Mutating a minibinder against a Peribacillus DUF1878 family protein

The target is a DUF1878 family protein from Peribacillus: MNQEEKIKELEYELFLLKHAFFKLQASMAPNLKSRYYELLSHGFTEQEVSELDRFFMWVYGTKNYPTKEEMRKKMADIKNMEMEELHIASVKKILLAYQADGVFPVIDFILEDFQNVDVNTEK

The starting binder is: NSMLLTKKQIISILEILLRWARSGDYESLEEFIENFIKVLKENAEEADEEDAKLYKKVIKELKKVKSGEAKADDLEEFIKELQ

Predicted structure:
Amino acid sequence: MNQEEKIKELEYELFLLKHAFFKLQASMAPNLKSRYYELLSHGFTEQEVSELDRFFMWVYGTKNYPTKEEMRKKMADIKNMEMEELHIASVKKILLAYQADGVFPVIDFILEDFQNVDVNTEK
Amino acid sequence: NSMLLTKKQIISILEILLRWARSGDYESLEEFIENFIKVLKENAEEADEEDAKLYKKVIKELKKVKSGEAKADDLEEFIKELQ
Repeated sequence: MNQEEKIKELEYELFLLKHAFFKLQASMAPNLKSRYYELLSHGFTEQEVSELDRFFMWVYGTKNYPTKEEMRKKMADIKNMEMEELHIASVKKILLAYQADGVFPVIDFILEDFQNVDVNTEK
Repeated sequence: NSMLLTKKQIISILEILLRWARSGDYESLEEFIENFIKVLKENAEEADEEDAKLYKKVIKELKKVKSGEAKADDLEEFIKELQ
């Protein structure tokens, strides 16, 4: 088996594992708020997570709190997406997951601008 | 007040740094460490004596990591000593 075939087999196993995990989560823990679960669900790479963590520490150190629009744009830029492709509800879900893990206290202040954002939309 | 870092939060942030140090990405860490030190200094001015001692101890280690004097294994031992 060559490396390309091995990679395709691993990708398929990962696909199966992710889908089994998400089905288990939906059945057993539908209200799970976990930083790594939410990052996995949105397809963040290790480098993208690093950039996001650096941004939150920068906000914490400078007190330059982003508006919800600035946060959406920053997260889209990190993901190399157009801002319109990253739904504001997804931005809030990721912030809530960071808040639940409690690593960065600054997340509480960023979330103040998101109070009117509904995260229960299914699109 | 809610901005003050607990020992558990400090350990969690240090574990993020340890993961990056293990991957060899020291240069991308500089701004993160600078902001972390800034936060700890501000926290130390507001915190009680016990927490301020903790923050100052962490600041000292972070300066060693930033300068390259402390490596990943040194940071790991420091984290273990905090726990």

All structures and outcomes here are computed predictions, not experimental measurements.

Q: Binder N35 rests against target M57, W58 and G61, and binder F36 against M57. What do N to S at position 35 and F to Y at position 36 do to binding?

A: They impair predicted binding, so the starting design remains the incumbent. No reliable complex emerges to show which mutation is responsible.

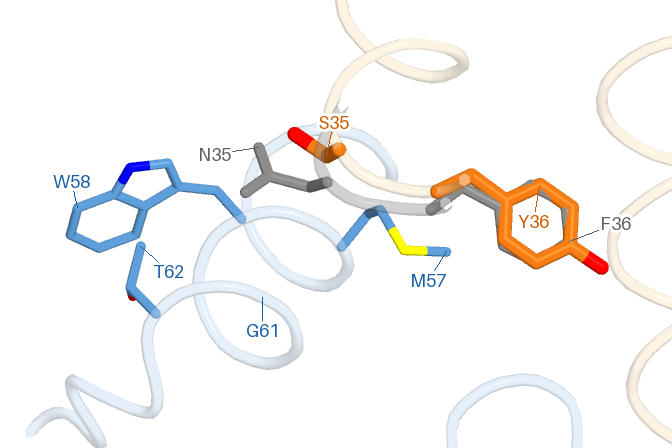
Binder N35 to S and F36 to Y, old side chains gray and new ones orange, with target M57, W58 and G61 in blue. The close-ups each come from a single predicted structure, whose polar contacts are dashed; only those that persist from model to model count as bonds in the text.

Q: Binder M3 touches target Y60, P105 and F109, while binder W20 lies on target S50, D53 and R54, hydrogen-bonding to S50. How do M to L at position 3 and W to M at position 20 affect binding strength?

A: Predicted strength increases, and this variant becomes the incumbent. Binder L3 keeps a backbone hydrogen bond to target Y60 and adds target V106, whereas binder M20 only grazes the tryptophan's partners. Leucine may fit the nonpolar patch better, though neither mutation is tested alone.

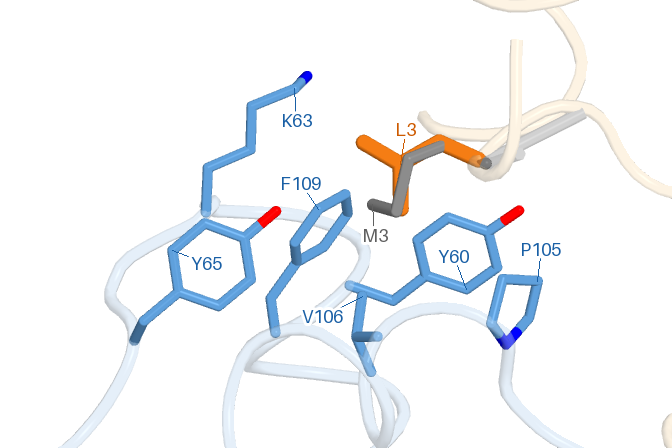
Binder M3 to L, with target Y60, P105, V106 and F109.

Q: Binder L5, in a loop, touches target Y60 and P105, and binder N35 now meets target M57 and G61. Do L to P at position 5 and N to S at position 35 leave binding unchanged?

A: No, predicted binding goes up, and both are carried forward. Binder P5 just brushes target Y60, and binder S35 keeps target M57. Elsewhere, binder I13 gains target M57 and binder F32 gains target D53, so smaller residues may let the helices settle. Serine's presence here also casts suspicion on the first variant's tyrosine.

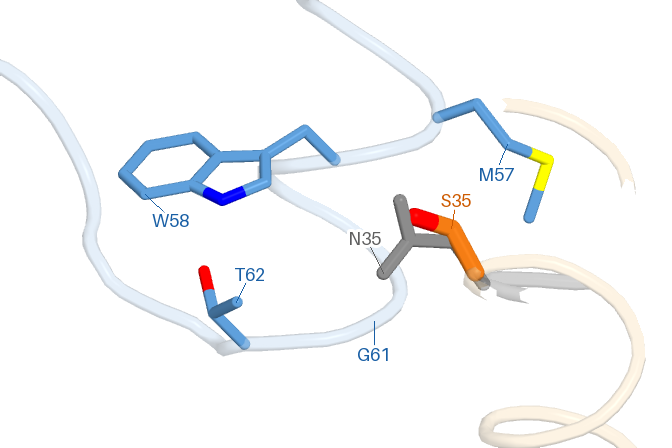
Binder N35 to S, with target M57, W58 and G61.

Q: Binder L4 skims target Y60, and binder I13, on the first helix, sits against target M57, Y60 and F104. How does binding shift, if at all, with L to I at position 4 and I to Q at position 13?

A: Predicted binding hardly shifts, and the incumbent stays. Binder I4 remains peripheral. Binder Q13 hydrogen-bonds to the backbone of target V103 but loses both aromatic partners, perhaps an even trade.

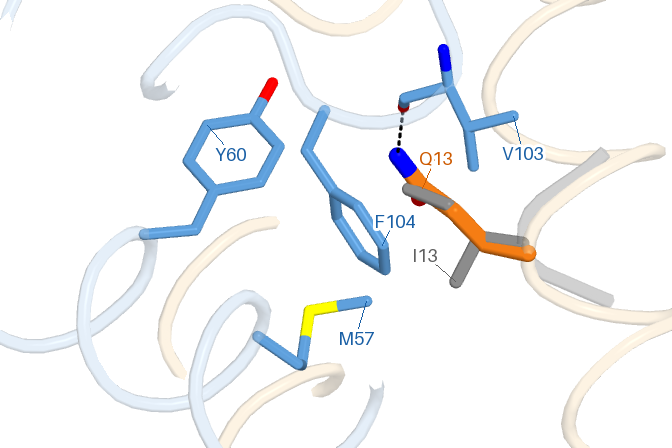
Binder I13 to Q, with target M57, Y60, V103 and F104.

Q: Binder I13 touches target M57, Y60 and F104, binder S28 hydrogen-bonds to target R54, binder E42 forms a salt bridge with target K63, and binder E45 has no lasting partner. How is the bound state affected by I to H at position 13, S to N at 28, E to D at 42 and E to K at 45?

A: It is predicted to be stabilised, and all four enter the incumbent. Binder H13 keeps isoleucine's partners while hydrogen-bonding to the backbone of target V103. Binder N28 retains the bond to target R54 and adds target S50 and E51. Binder D42 loses the salt bridge, and K45 stays unengaged. Combining packing with hydrogen bonds plausibly helps, but the credit cannot be divided.

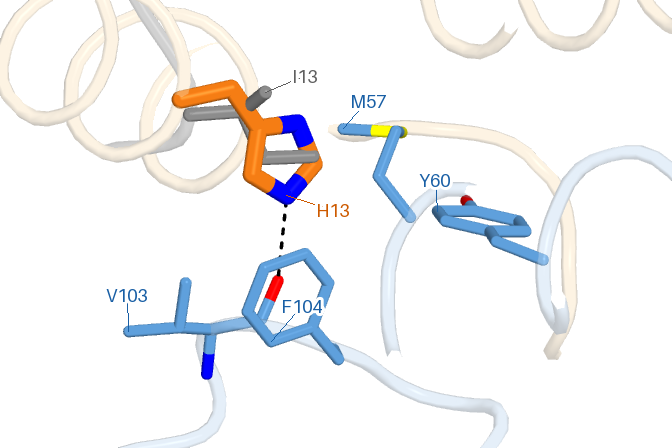
Binder I13 to H, with target M57, Y60, V103 and F104.

Q: Binder L3 touches target Y60, P105 and F109, and binder P5 grazes Y60. Binder R19 hydrogen-bonds to target Y36, and binder F32, on the second helix, covers target D53, M57 and F104. How is recognition altered by L to I at position 3, P to D at 5, R to G at 19 and F to R at 32?

A: Predicted recognition worsens greatly, with no dependable binding arrangement. A charge beside target M57 and F104 could be costly, as could a helix-loosening glycine.

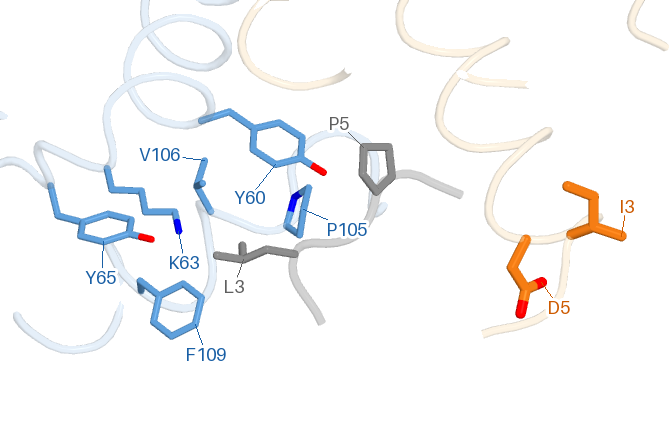
Binder L3 to I and P5 to D, overlaid on the earlier pose, with target Y60, P105 and F109.

Q: Binder S2 brushes target P105 and F109, and binder H13 engages target M57, Y60, V103 and F104. Binder S23 grazes target E46, and binder K38 touches target G61. What happens to binding with S to F at position 2, H to Y at 13, S to R at 23 and K to T at 38?

A: Predicted binding is about the same, so none is kept. Binder F2 lies on target P105, D108 and F109, while binder Y13 and T38 preserve their predecessors' contacts. Binder R23 forms a salt bridge with target E46 and hydrogen bonds with target Q47 and S50. The contacts do not explain the lack of gain.

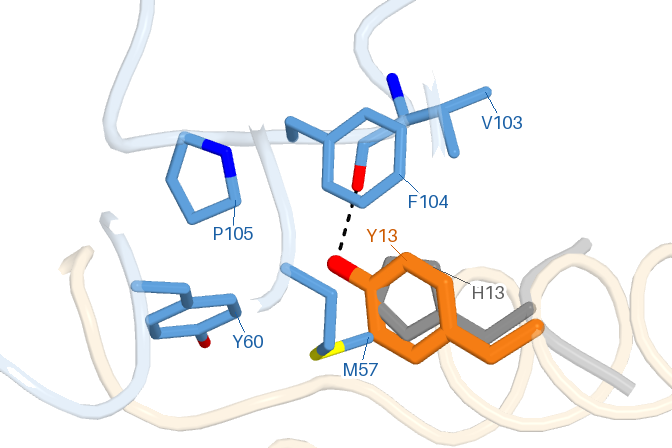
Binder H13 to Y, with target M57, Y60, V103 and F104.

Q: Binder E31 forms a salt bridge with target R54, and binder F32 covers target D53, M57 and F104. What is the impact on binding strength of E to K at position 31 and F to I at position 32?

A: Predicted strength decreases sharply. Binder K31 disengages, binder I32 touches target R54 and M57 but misses F104, and binder H13 loses its hydrogen bond. Both the charge reversal and the missing ring may contribute.

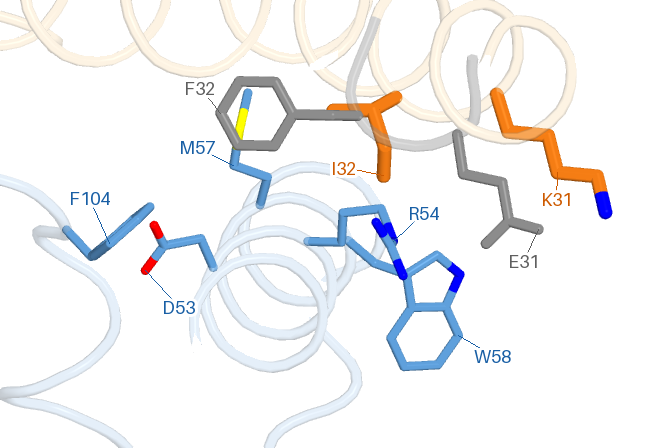
Binder F32 to I and E31 to K, with target D53, R54, M57 and F104.

Q: Binder L3 touches target Y60, P105 and F109, and binder L4 skims Y60. Binder H13 and N28 hydrogen-bond to target V103 and R54 respectively. Is binding unchanged by L to M at positions 3 and 4, H to A at 13 and N to S at 28?

A: No, predicted binding drops steeply, and the binder cannot be placed reliably. Binder M3 and S28 both occur in earlier incumbents, so a reasonable suspect is alanine, too small to replace histidine's contacts.

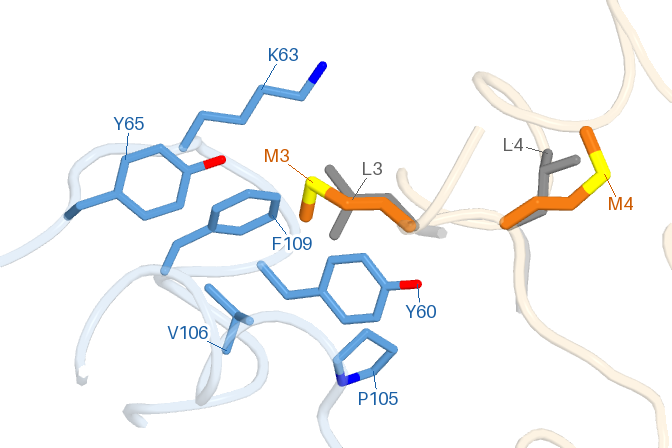
Binder L3 and L4 to M, with target Y60, P105 and F109.

Q: Binder I16 rests on target D53 and F104, and binder K38 on target G61. Which way, if any, does binding move with I to Y at position 16 and K to H at position 38?

A: It is predicted to move far downward, leaving no trustworthy complex. Tyrosine may be too bulky here, although the histidine cannot be cleared.

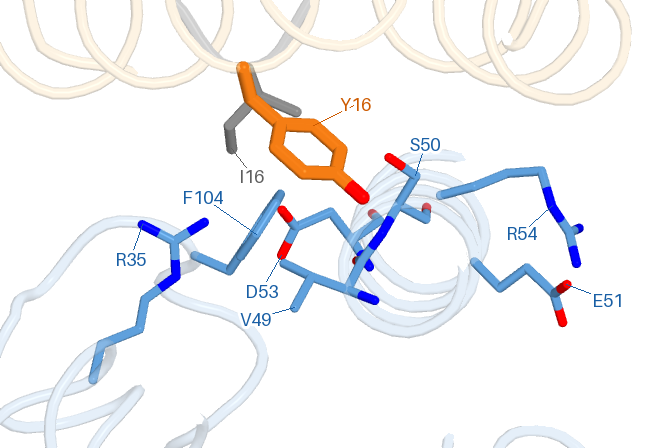
Binder I16 to Y, overlaid on the earlier pose, with target S50, D53 and F104.

Q: Binder H13 engages target M57, Y60, V103 and F104, and binder R19 hydrogen-bonds to target Y36. How would you characterise the bound state after H to I at position 13 and R to I at position 19?

A: The modelled bound state is destabilised. Binder I13 keeps only target M57, and binder I19 scarcely reaches target Y36 and E46. Isoleucine's side chain can make neither hydrogen bond, a likely part of the cost.

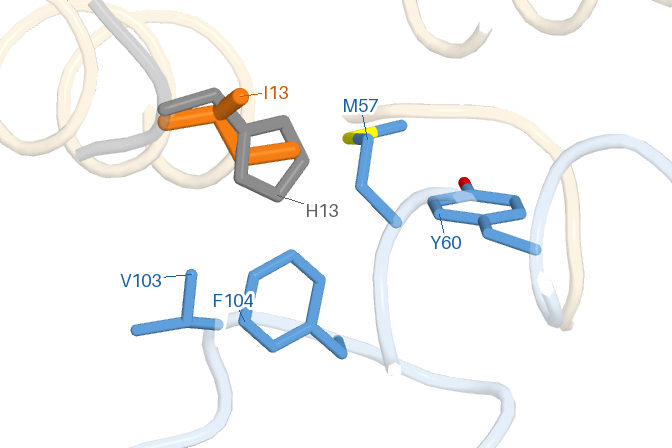
Binder H13 to I, with target M57, Y60, V103 and F104.

Q: Binder S23 grazes target E46, and binder F32 covers target D53, M57 and F104. How do S to Y at position 23 and F to K at position 32 alter recognition?

A: Predicted recognition is far worse, with no convincing placement. Lysine, like arginine, probably suits this partly nonpolar site poorly.

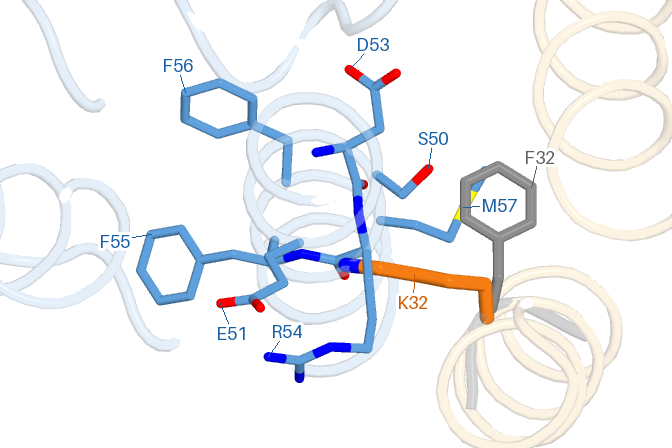
Binder F32 to K, overlaid on the earlier pose, with target D53, R54 and M57.

Q: Binder L3 touches target Y60, P105 and F109, and binder S35 meets target M57. What do L to F at position 3 and S to R at position 35 do to binding?

A: They severely impair predicted binding. Either larger side chain might crowd the interface, but the structure is too uncertain to tell.

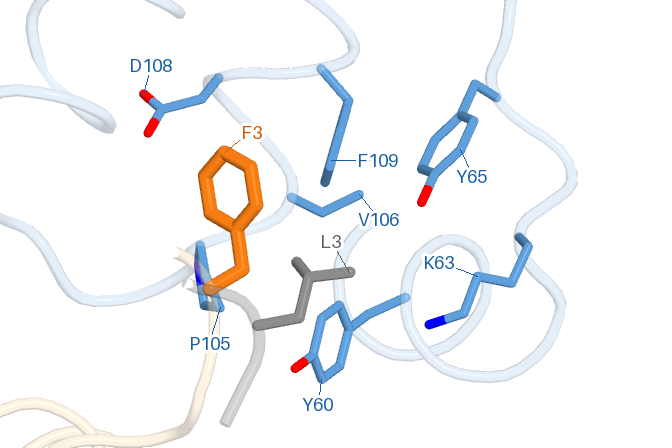
Binder L3 to F, with target Y60, P105 and F109.

Q: Binder S2 brushes target P105 and F109, and binder Q9 hydrogen-bonds to the backbone of target G102. How does binding strength respond to S to F at position 2 and Q to K at position 9?

A: Computed strength decreases greatly. Binder F2 settles on target P105 and F109, while binder K9 touches P105 but lacks the hydrogen bond. Since F2 also appears in a neutral variant, losing glutamine is the likelier cause.

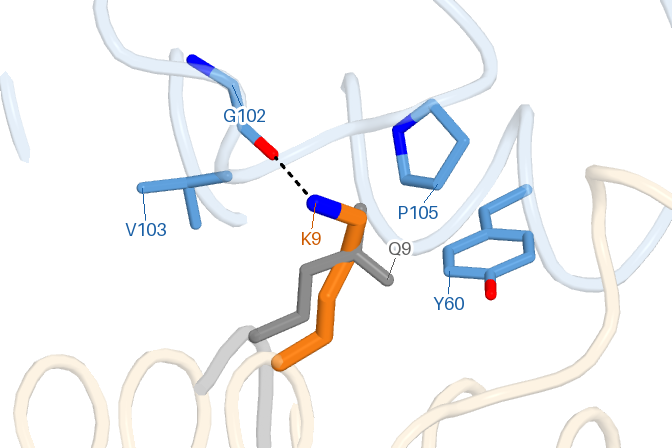
Binder Q9 to K, with target G102, V103 and P105.

Q: Binder L3 touches target Y60, P105 and F109, and binder I10 has no regular partner. Binder S12 and F36 meet target V103 and M57 respectively. Does binding stay the same with L to M at position 3, I to V at 10, S to I at 12 and F to M at 36?

A: No, predicted binding falls a long way, without a well-defined complex. Crowding at binder position 12 or losing the ring at 36 could be responsible.

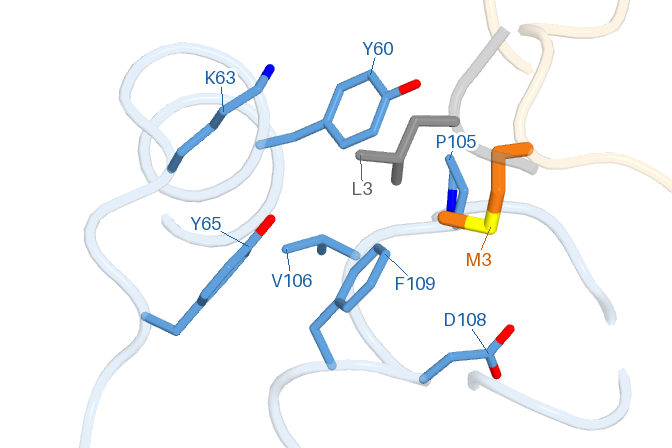
Binder L3 to M, with target Y60, P105, D108 and F109.

Q: Binder N28 contacts target S50, E51 and R54, and binder F32 covers target D53, M57 and F104. Does binding shift with N to L at position 28 and F to W at position 32?

A: Predicted binding shifts far downward, and no clear arrangement results. Leucine cannot replace asparagine's hydrogen bond, and tryptophan may be oversized.

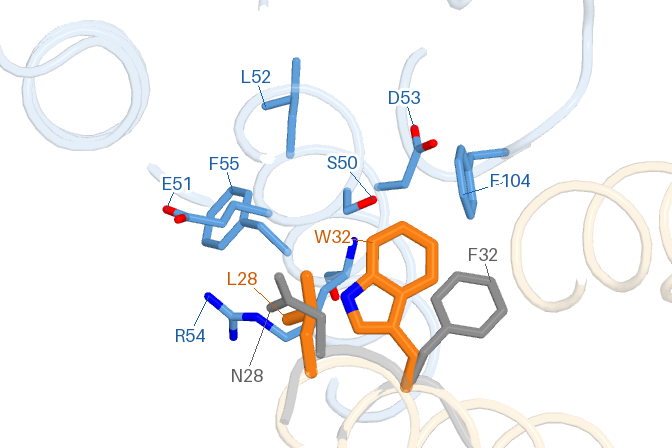
Binder F32 to W and N28 to L, overlaid on the earlier pose, with target S50, D53, R54 and F104.

Q: Binder L3 touches target Y60, P105 and F109, binder S12 meets target V103, binder S23 grazes target E46, and binder F36 rests on target M57. What happens to recognition with L to M at position 3, S to I at 12, S to N at 23 and F to M at 36?

A: Modelled recognition worsens greatly, with no credible complex. The mutations at 3, 12 and 36 recur from another poor variant, implicating that set without singling out a member.

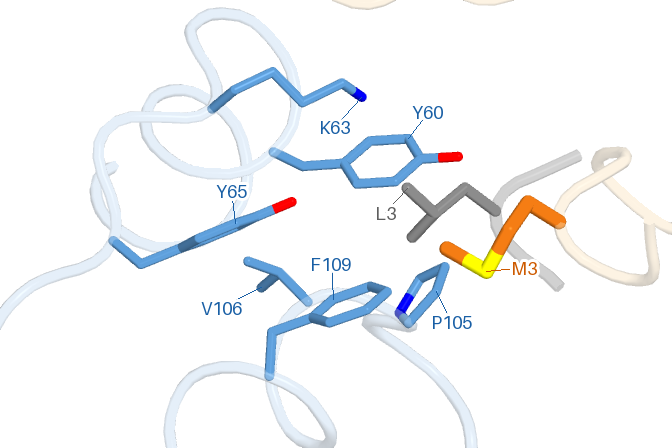
Binder L3 to M, with target Y60, P105, V106 and F109.

The best design is the fifth variant, predicted with a confident interface to bind far better than the start. It carries L3, P5, H13, M20, N28, S35, D42 and K45: NSLLPTKKQIISHLEILLRMARSGDYENLEEFIESFIKVLKDNAKEADEEDAKLYKKVIKELKKVKSGEAKADDLEEFIKELQ

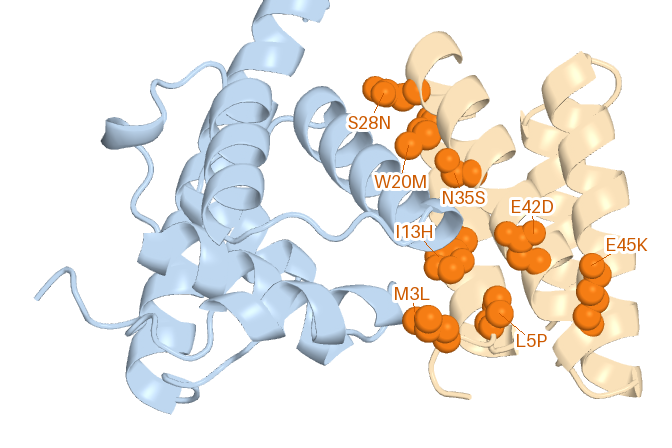
The whole final complex, with the target pale blue, the binder pale orange and side chains that differ from the start as orange spheres.

What does this target want? The predictions favor well-fitted nonpolar side chains: binder L3 against target Y60, P105 and F109, and binder I16, F32, F36 and V39 across target M57, Y60 and F104. At binder position 13, they favor a ring that both packs and hydrogen-bonds to the backbone of target V103, as histidine and tyrosine do. Around this core, they favor polar partners: binder Q9 for the backbone of target G102, binder R19 for target Y36, and binder N28 and acidic E31 for target R54.

Because the mutations come in groups, the warnings are inferences. In the binder, the predictions discourage replacing F32 or F36, putting lysine at 9 or 31, shrinking position 13, and adding bulk at 3, 12, 16 or 35.